The target is the bleomycin resistance protein from Pseudomonadota.

Target sequence: MTDHATPNLPSRDFETTSRFYAKIGFEEGWRDEGWMILKRGGLTIEFFPHPDLDPLTSNFSCCLRLDDLDAFYAACLVTGLPETCWGQPRLHPPKVEDSGLRIGALIDPDGTLVRLIQN

Starting binder sequence: QLLSKAERIELREILHNINTMFRFSDISKEDEKEVMSRYERLSKAKSPEEFERRKRELFDFPDSLNQ

Computed backbone of the complex, before any changes:
């Protein structure tokens, strides 16, 4: 394993967060009361407890850079996540942005913005 | 009456989430203007009770667009 960085994101309830991300293929790599690590292939995301978080005002975010964005997005869709404009959880279909990158979004149950970026 | 420190922080956090919706959603420019009008009214609240009421009014509008 080489040096790398991981996002550290809030969770109001680790069980809820773990079950949500498990539906799209993440597995628990570590969990105690103060820390949770979820992994999916080469992706690692980490969580800290934030029981008082208001998901409608949360500013937390990260990027997942994906070799197959469409497969990841499809995995999200088959769980029944809505493609709505507001609220959580929700999905936003990938679009080509001004940068030239294809970018979609997943808003998780805690309001975290997970940007989905095609490598 | 000026907004409290907590209300000013929450206002900035709300705007960030509004901007996320604008960037990723296919809502009309007319609907964007309505959201921003309600945000402006929230920013001018003169009491904690008015702030909470106007916050609810703001969030109700994008919720109605999910239909």
């Amino acid at each position: 394993m080489t040096d790398h960085a991981t996002p550290n994101l809030p969770s109001r309830d680790f069980e809820t967060t773990s079950r949500f991300y498990a539906k799209i293929g993440f597995e628990e790599g570590w969990r105690d009361e103060g820390w949770m690590i979820l992994k999916r292939g080469g992706l690692t995301i980490e969580f800290f407890p934030h029981p008082d978080l208001d998901p409608l005002t949360s500013n937390f975010s990260c990027c997942l850079r994906l070799d197959d964005l469409d497969a990841f997005y499809a995995a999200c869709l088959v769980t029944g996540l809505p493609e709505t404009c507001w609220g959580q959880p929700r999905l936003h279909p990938p679009k080509v942005e001004d940068s030239g990158l294809r970018i979609g979004a997943l808003i998780d149950p805690d309001g975290t913005l997970v940007r989905l970026i095609q490598n | 009456q000026l907004l409290s420190k907590a209300e000013r922080i929450e206002l900035r956090e709300i705007l960030h989430n509004i901007n996320t919706m604008f960037r990723f959603s296919d809502i009309s420019k007319e609907d964007e203007k309505e959201v921003m009008s309600r945000y402006e009214r929230l920013s001018k609240a003169k009491s904690p009770e008015e702030f909470e009421r106007r916050k609810r009014e703001l969030f109700d509008f994008p919720d109605s667009l999910n239909q």

All structures and binding changes described here come from computational prediction rather than measurement.

## Candidate 1: M21→V

The binder's M21, in helix 1, rests against the target's C85 and W86. Carrying M21→V, the modelled complex appears far less stable than the starting design, which remains the current lead. The binder no longer settles into a reliable position. Short, branched valine probably cannot reproduce the fit of a long, flexible methionine.

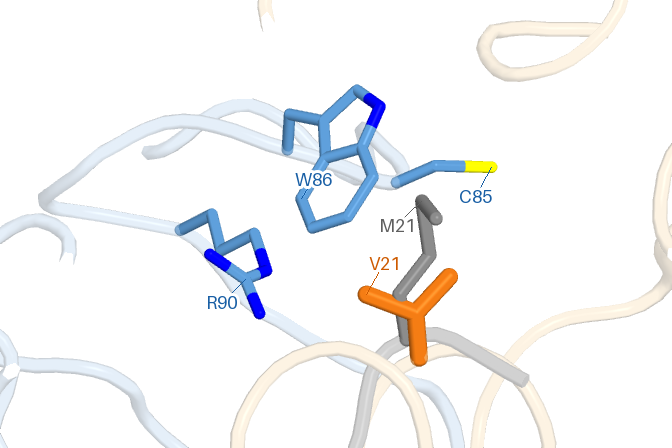
M21→V beside target C85 and W86, with the old side chain gray, the new one orange and target residues blue. Only one of the repeated predictions is pictured each time, with dashes for its possible hydrogen bonds; the text goes by what most predictions agree on, which may be fewer bonds.

## Candidate 2: N66→W

In helix 3, the binder's N66 lies against target T84 and hydrogen-bonds to the backbone of C85 and W86. Predicted engagement of the target by the N66→W variant wanes sharply. Tryptophan keeps the T84 contact but forms neither bond, suggesting that bulk cannot replace the amide's polar pairing.

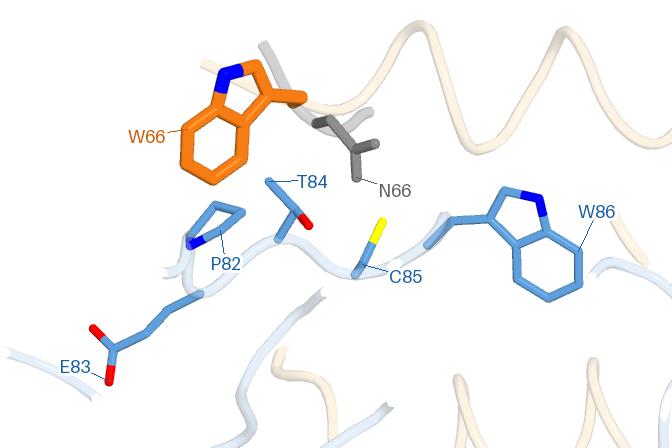
N66→W with target T84, C85 and W86.

## Candidate 3: E10→Y

The binder's E10, in helix 1, touches target T57 and sits near the like-charged D54. With the current lead as the baseline, E10→Y leaves predicted affinity about level. Tyrosine keeps the T57 contact and removes the charge, while binder I14 and I18 gain contacts with target W86. Any repulsion from D54 seems to cost little.

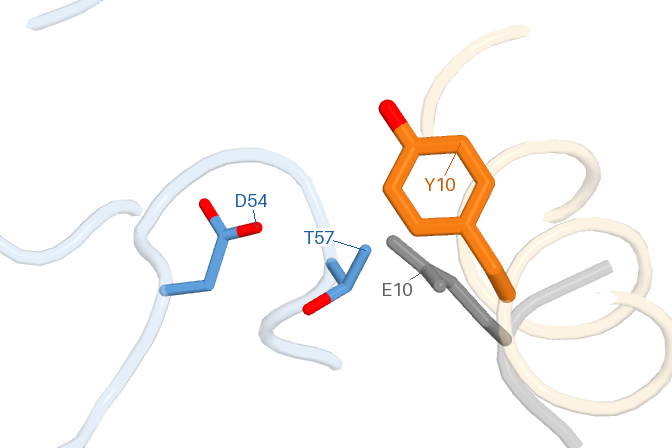
E10→Y with target D54 and T57.

## Candidate 4: F24→G

The ring of binder F24, in helix 1, lies across target H92, I103, A105 and L113. F24→G is predicted to be a roughly affinity-neutral change. Glycine only grazes target H92 and K95, and K95 trades its salt bridge with binder D26 for a hydrogen bond to the backbone of binder R23. The contacts do not explain why losing so much packing is tolerated.

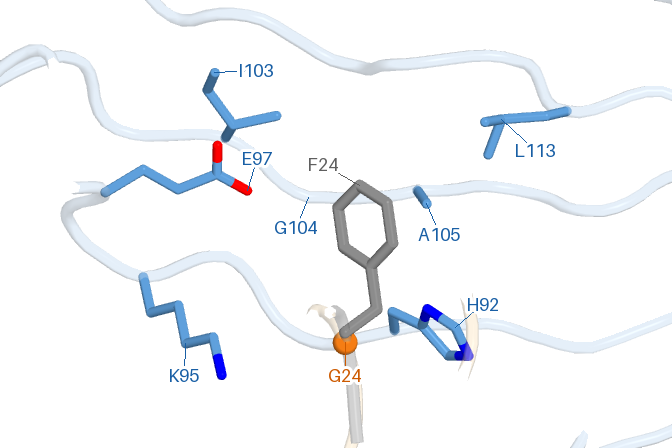
F24→G with target H92, K95, I103, A105 and L113.

## Candidate 5: P62→D

The binder's P62, in helix 3, leans on target W86. With P62→D, the modelled complex seems about as tightly bound as the current lead. Aspartate still meets W86, binder I18 joins it, and target K95 again switches from binder D26 to R23. The proline ring itself appears unnecessary.

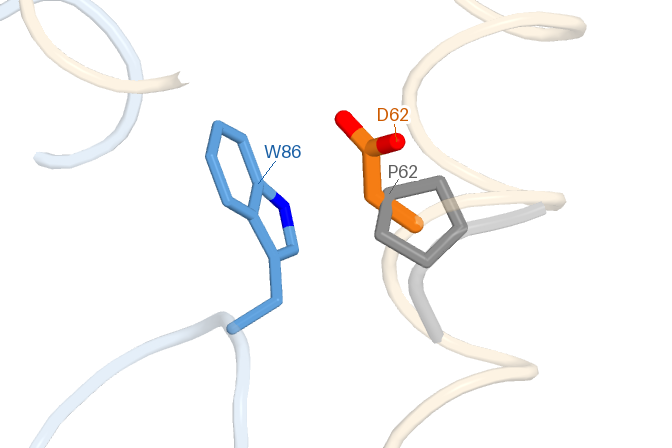
P62→D with target W86.

## Candidate 6: N17→L

In helix 1, binder N17 hydrogen-bonds to the backbone of target L56 and S58 and touches W86. Carrying N17→L, the modelled complex appears less stable than the current lead. Leucine nestles against L56, T57 and W86, but its side chain cannot form hydrogen bonds. This target loop probably needs a polar partner for its backbone.

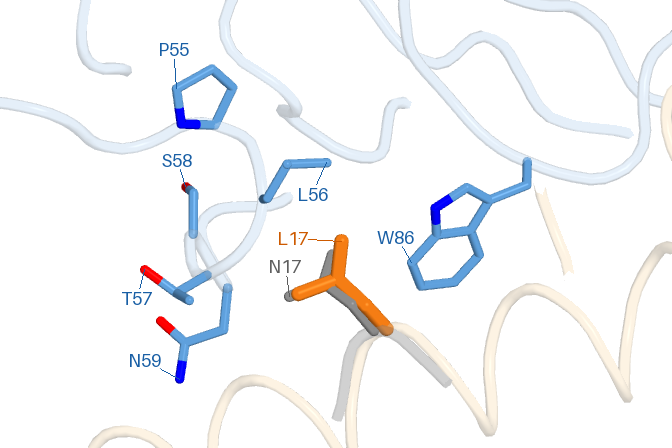
N17→L with target L56, T57, S58 and W86.

## Candidate 7: M21→F

This change puts an aromatic ring where the binder's M21 meets target C85 and W86. Predicted engagement by the M21→F variant falls steeply. As with valine, no dependable binding arrangement emerges. Both replacements are hydrophobic, so the site likely depends on methionine's particular shape and flexibility.

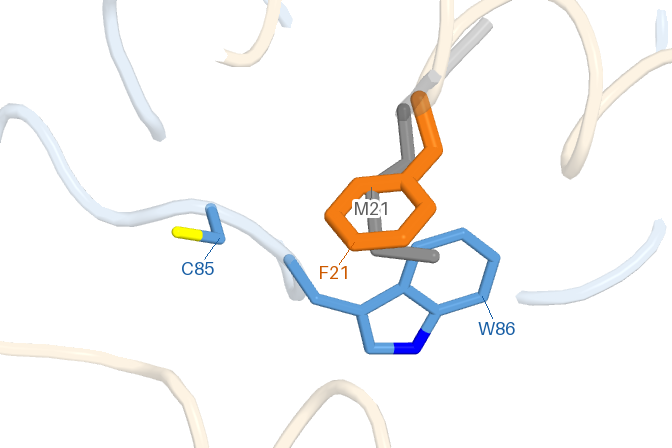
M21→F with target C85 and W86.

## Candidate 8: I27→E

The binder's I27, in the loop after helix 1, only brushes target C85. Relative to the current lead, I27→E greatly lowers predicted affinity. Glutamate makes fuller contact with C85, and binder N66 gains packing against target W86, so the contacts do not account for the drop. A charge may be unwelcome beside this nonpolar patch, or isoleucine may support the binder's own fold.

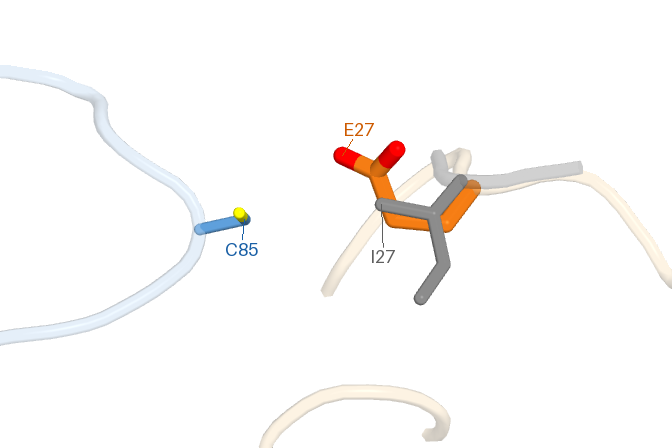
I27→E with target C85.

## Candidate 9: D26→H

In the same loop, binder D26 forms a salt bridge with target K95. D26→H is computed to be approximately affinity-neutral. Histidine finds no lasting partner on the target, and K95 bonds to the backbone of binder R23 instead. The salt bridge seems replaceable, perhaps because a flexible lysine readily finds another acceptor.

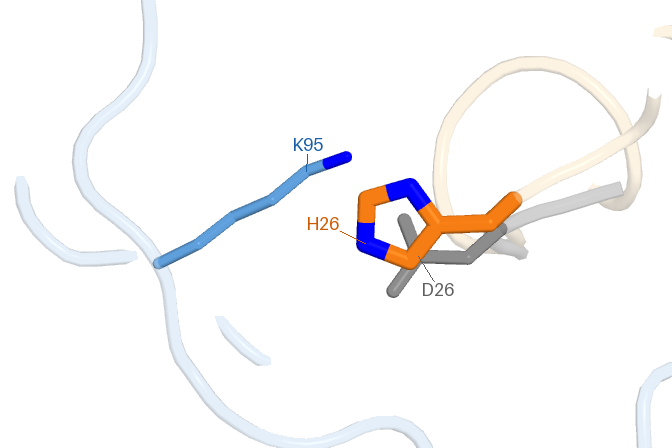
D26→H with target K95.

## Candidate 10: F59→W

The binder's F59, in helix 3, sits against target L56 and W86. With F59→W, the modelled complex seems much more loosely bound. Tryptophan keeps W86 but loses L56, although binder L65 gains contact with target C85. The larger ring probably cannot fit against both residues as phenylalanine does.

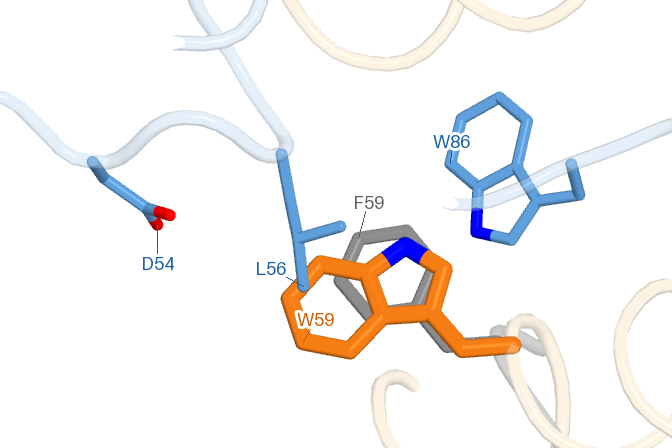
F59→W with target D54, L56 and W86.

## Candidate 11: I18→F

In helix 1, binder I18 lies just within reach of target W86. Carrying I18→F, the modelled complex appears about as stable as the current lead. Phenylalanine makes fuller contact with W86, but may add little because several binder residues already surround that ring.

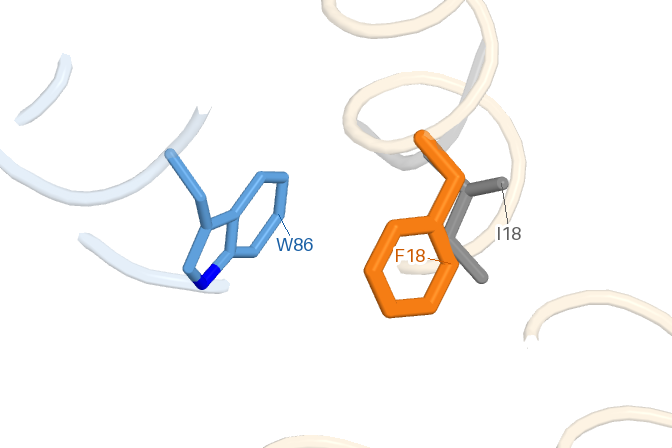
I18→F with target W86.

## Candidate 12: L65→F

The binder's L65, in helix 3, skims target C85. Predicted engagement by the L65→F variant weakens. Phenylalanine makes equally little contact, while binder P62 loses its packing on target W86 and binder N66 its hydrogen bond to that residue. The ring may displace helix 3, at a cost that new hydrogen bonds from binder E13, N17 and S25 do not repay.

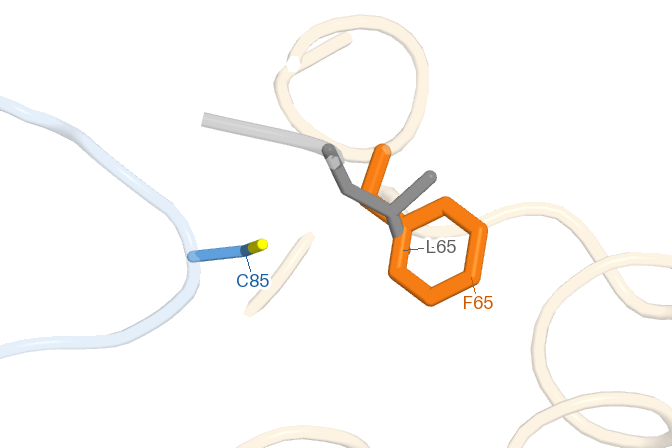
L65→F with target C85.

## Candidate 13: N66→L

Leucine is close in size to the binder's N66, which touches target T84 and bonds to the backbone of C85 and W86. Against the current lead, N66→L lowers predicted affinity by a wide margin. Leucine hardly reaches T84 and C85, and binder N17 loses contact with target W86. Both replacements at position 66 forfeit the backbone bonds, making these the likely source of asparagine's value.

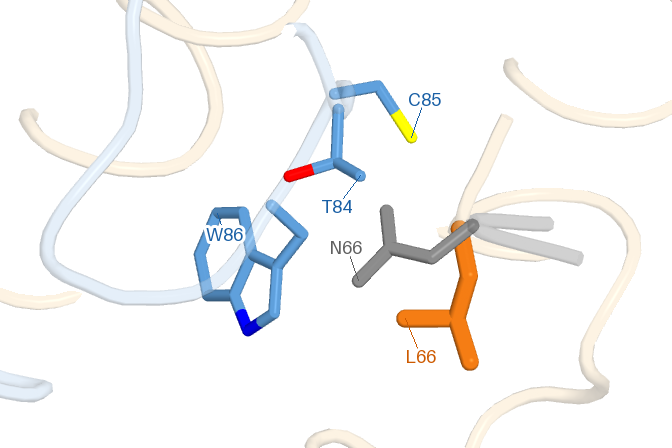
N66→L with target T84, C85 and W86.

## Candidate 14: N17→Q

This change adds one methylene to binder N17, which bonds to the backbone of target L56 and S58 and touches W86. N17→Q is predicted to be an affinity-enhancing change, and this candidate becomes the current lead. Glutamine bonds to the backbone of target S58 and G111 while resting against L56, T57 and W86. It seems to combine the packing leucine offered with the hydrogen bonding leucine lacked, and its length brings G111 within reach.

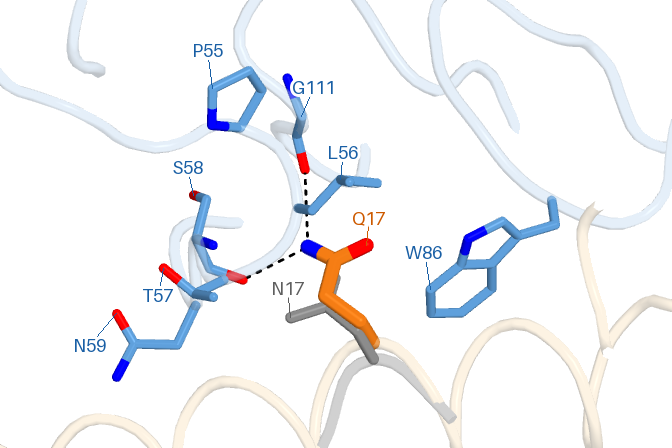
N17→Q with target L56, T57, S58, W86 and G111.

## Candidate 15: E13→G

In the current lead, binder E13 in helix 1 presses on target T57 and N59. With E13→G, the modelled complex seems much more tightly bound, and this candidate takes the lead, retaining Q17. Glycine only lightly contacts target residues 56 to 59. Binder Q17 gives up its T57 contact and gains a bond to the backbone of target P55, while binder H16 and I18 now pack against target L113 and W86, respectively. Removing the side chain probably lets helix 1 seat better, though relief from its charge could also contribute.

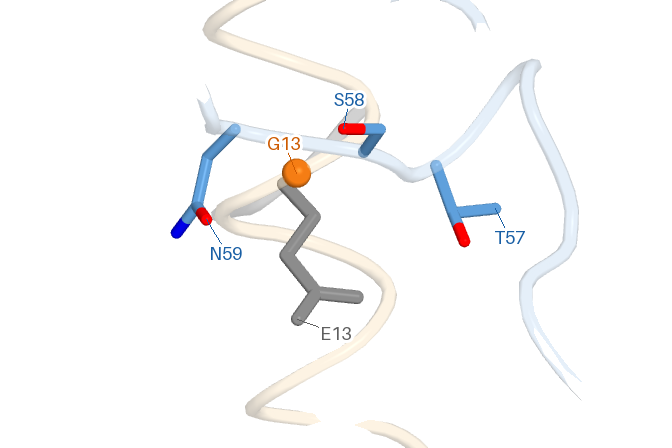
E13→G with target T57, S58 and N59.

## Candidate 16: R23→E

The binder's R23, in helix 1, forms a salt bridge with target E97 and lies near the like-charged R115. Carrying R23→E, the modelled complex appears about as stable as the current lead, and the change is not kept. Glutamate pairs with R115 but now neighbours E97, so attraction and repulsion plausibly just trade places. Binder H16 loses contact with target L113, and binder F24 loses a backbone hydrogen bond with target H92, at little apparent cost.

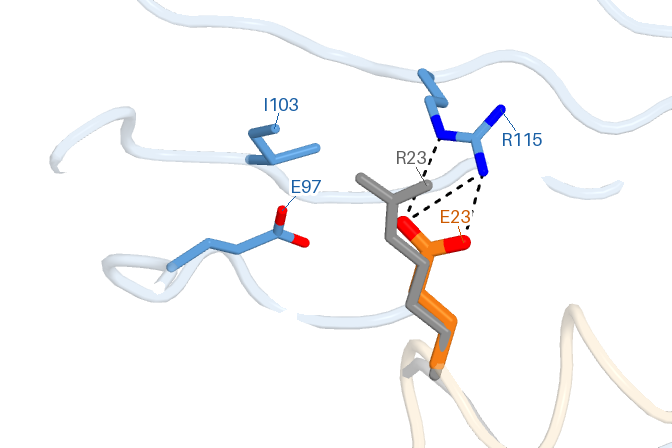
R23→E with target E97, I103 and R115.

## The resulting design

The best design carries N17→Q and E13→G. Its interface is modelled with confidence, and it is predicted to bind far better than the starting design.

Final binder sequence: QLLSKAERIELRGILHQINTMFRFSDISKEDEKEVMSRYERLSKAKSPEEFERRKRELFDFPDSLNQ

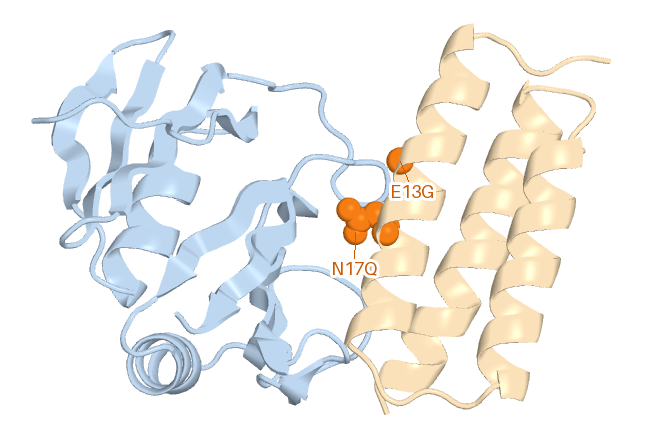
The final complex, with the target pale blue, the binder pale orange and side chains that differ from the start as orange spheres.

## What the target asks of a binder

The predictions favor a precise fit around target C85 and W86: methionine at binder position 21, phenylalanine at 59 and asparagine at 66 to pair with the backbone. Along target residues 55 to 59, they favor glutamine at binder position 17 for both packing and hydrogen bonding, together with glycine at 13, which was tried only alongside Q17.

They disfavor reshaping M21, trading the amides at 17 or 66 for hydrophobic side chains, enlarging F59 or L65, and placing an acid at 27. Binder positions 10, 18, 23, 24, 26 and 62 each tolerate the one replacement tried. Overall, predicted binding depends more on shape and on hydrogen bonds to the target's backbone than on salt bridges or added bulk.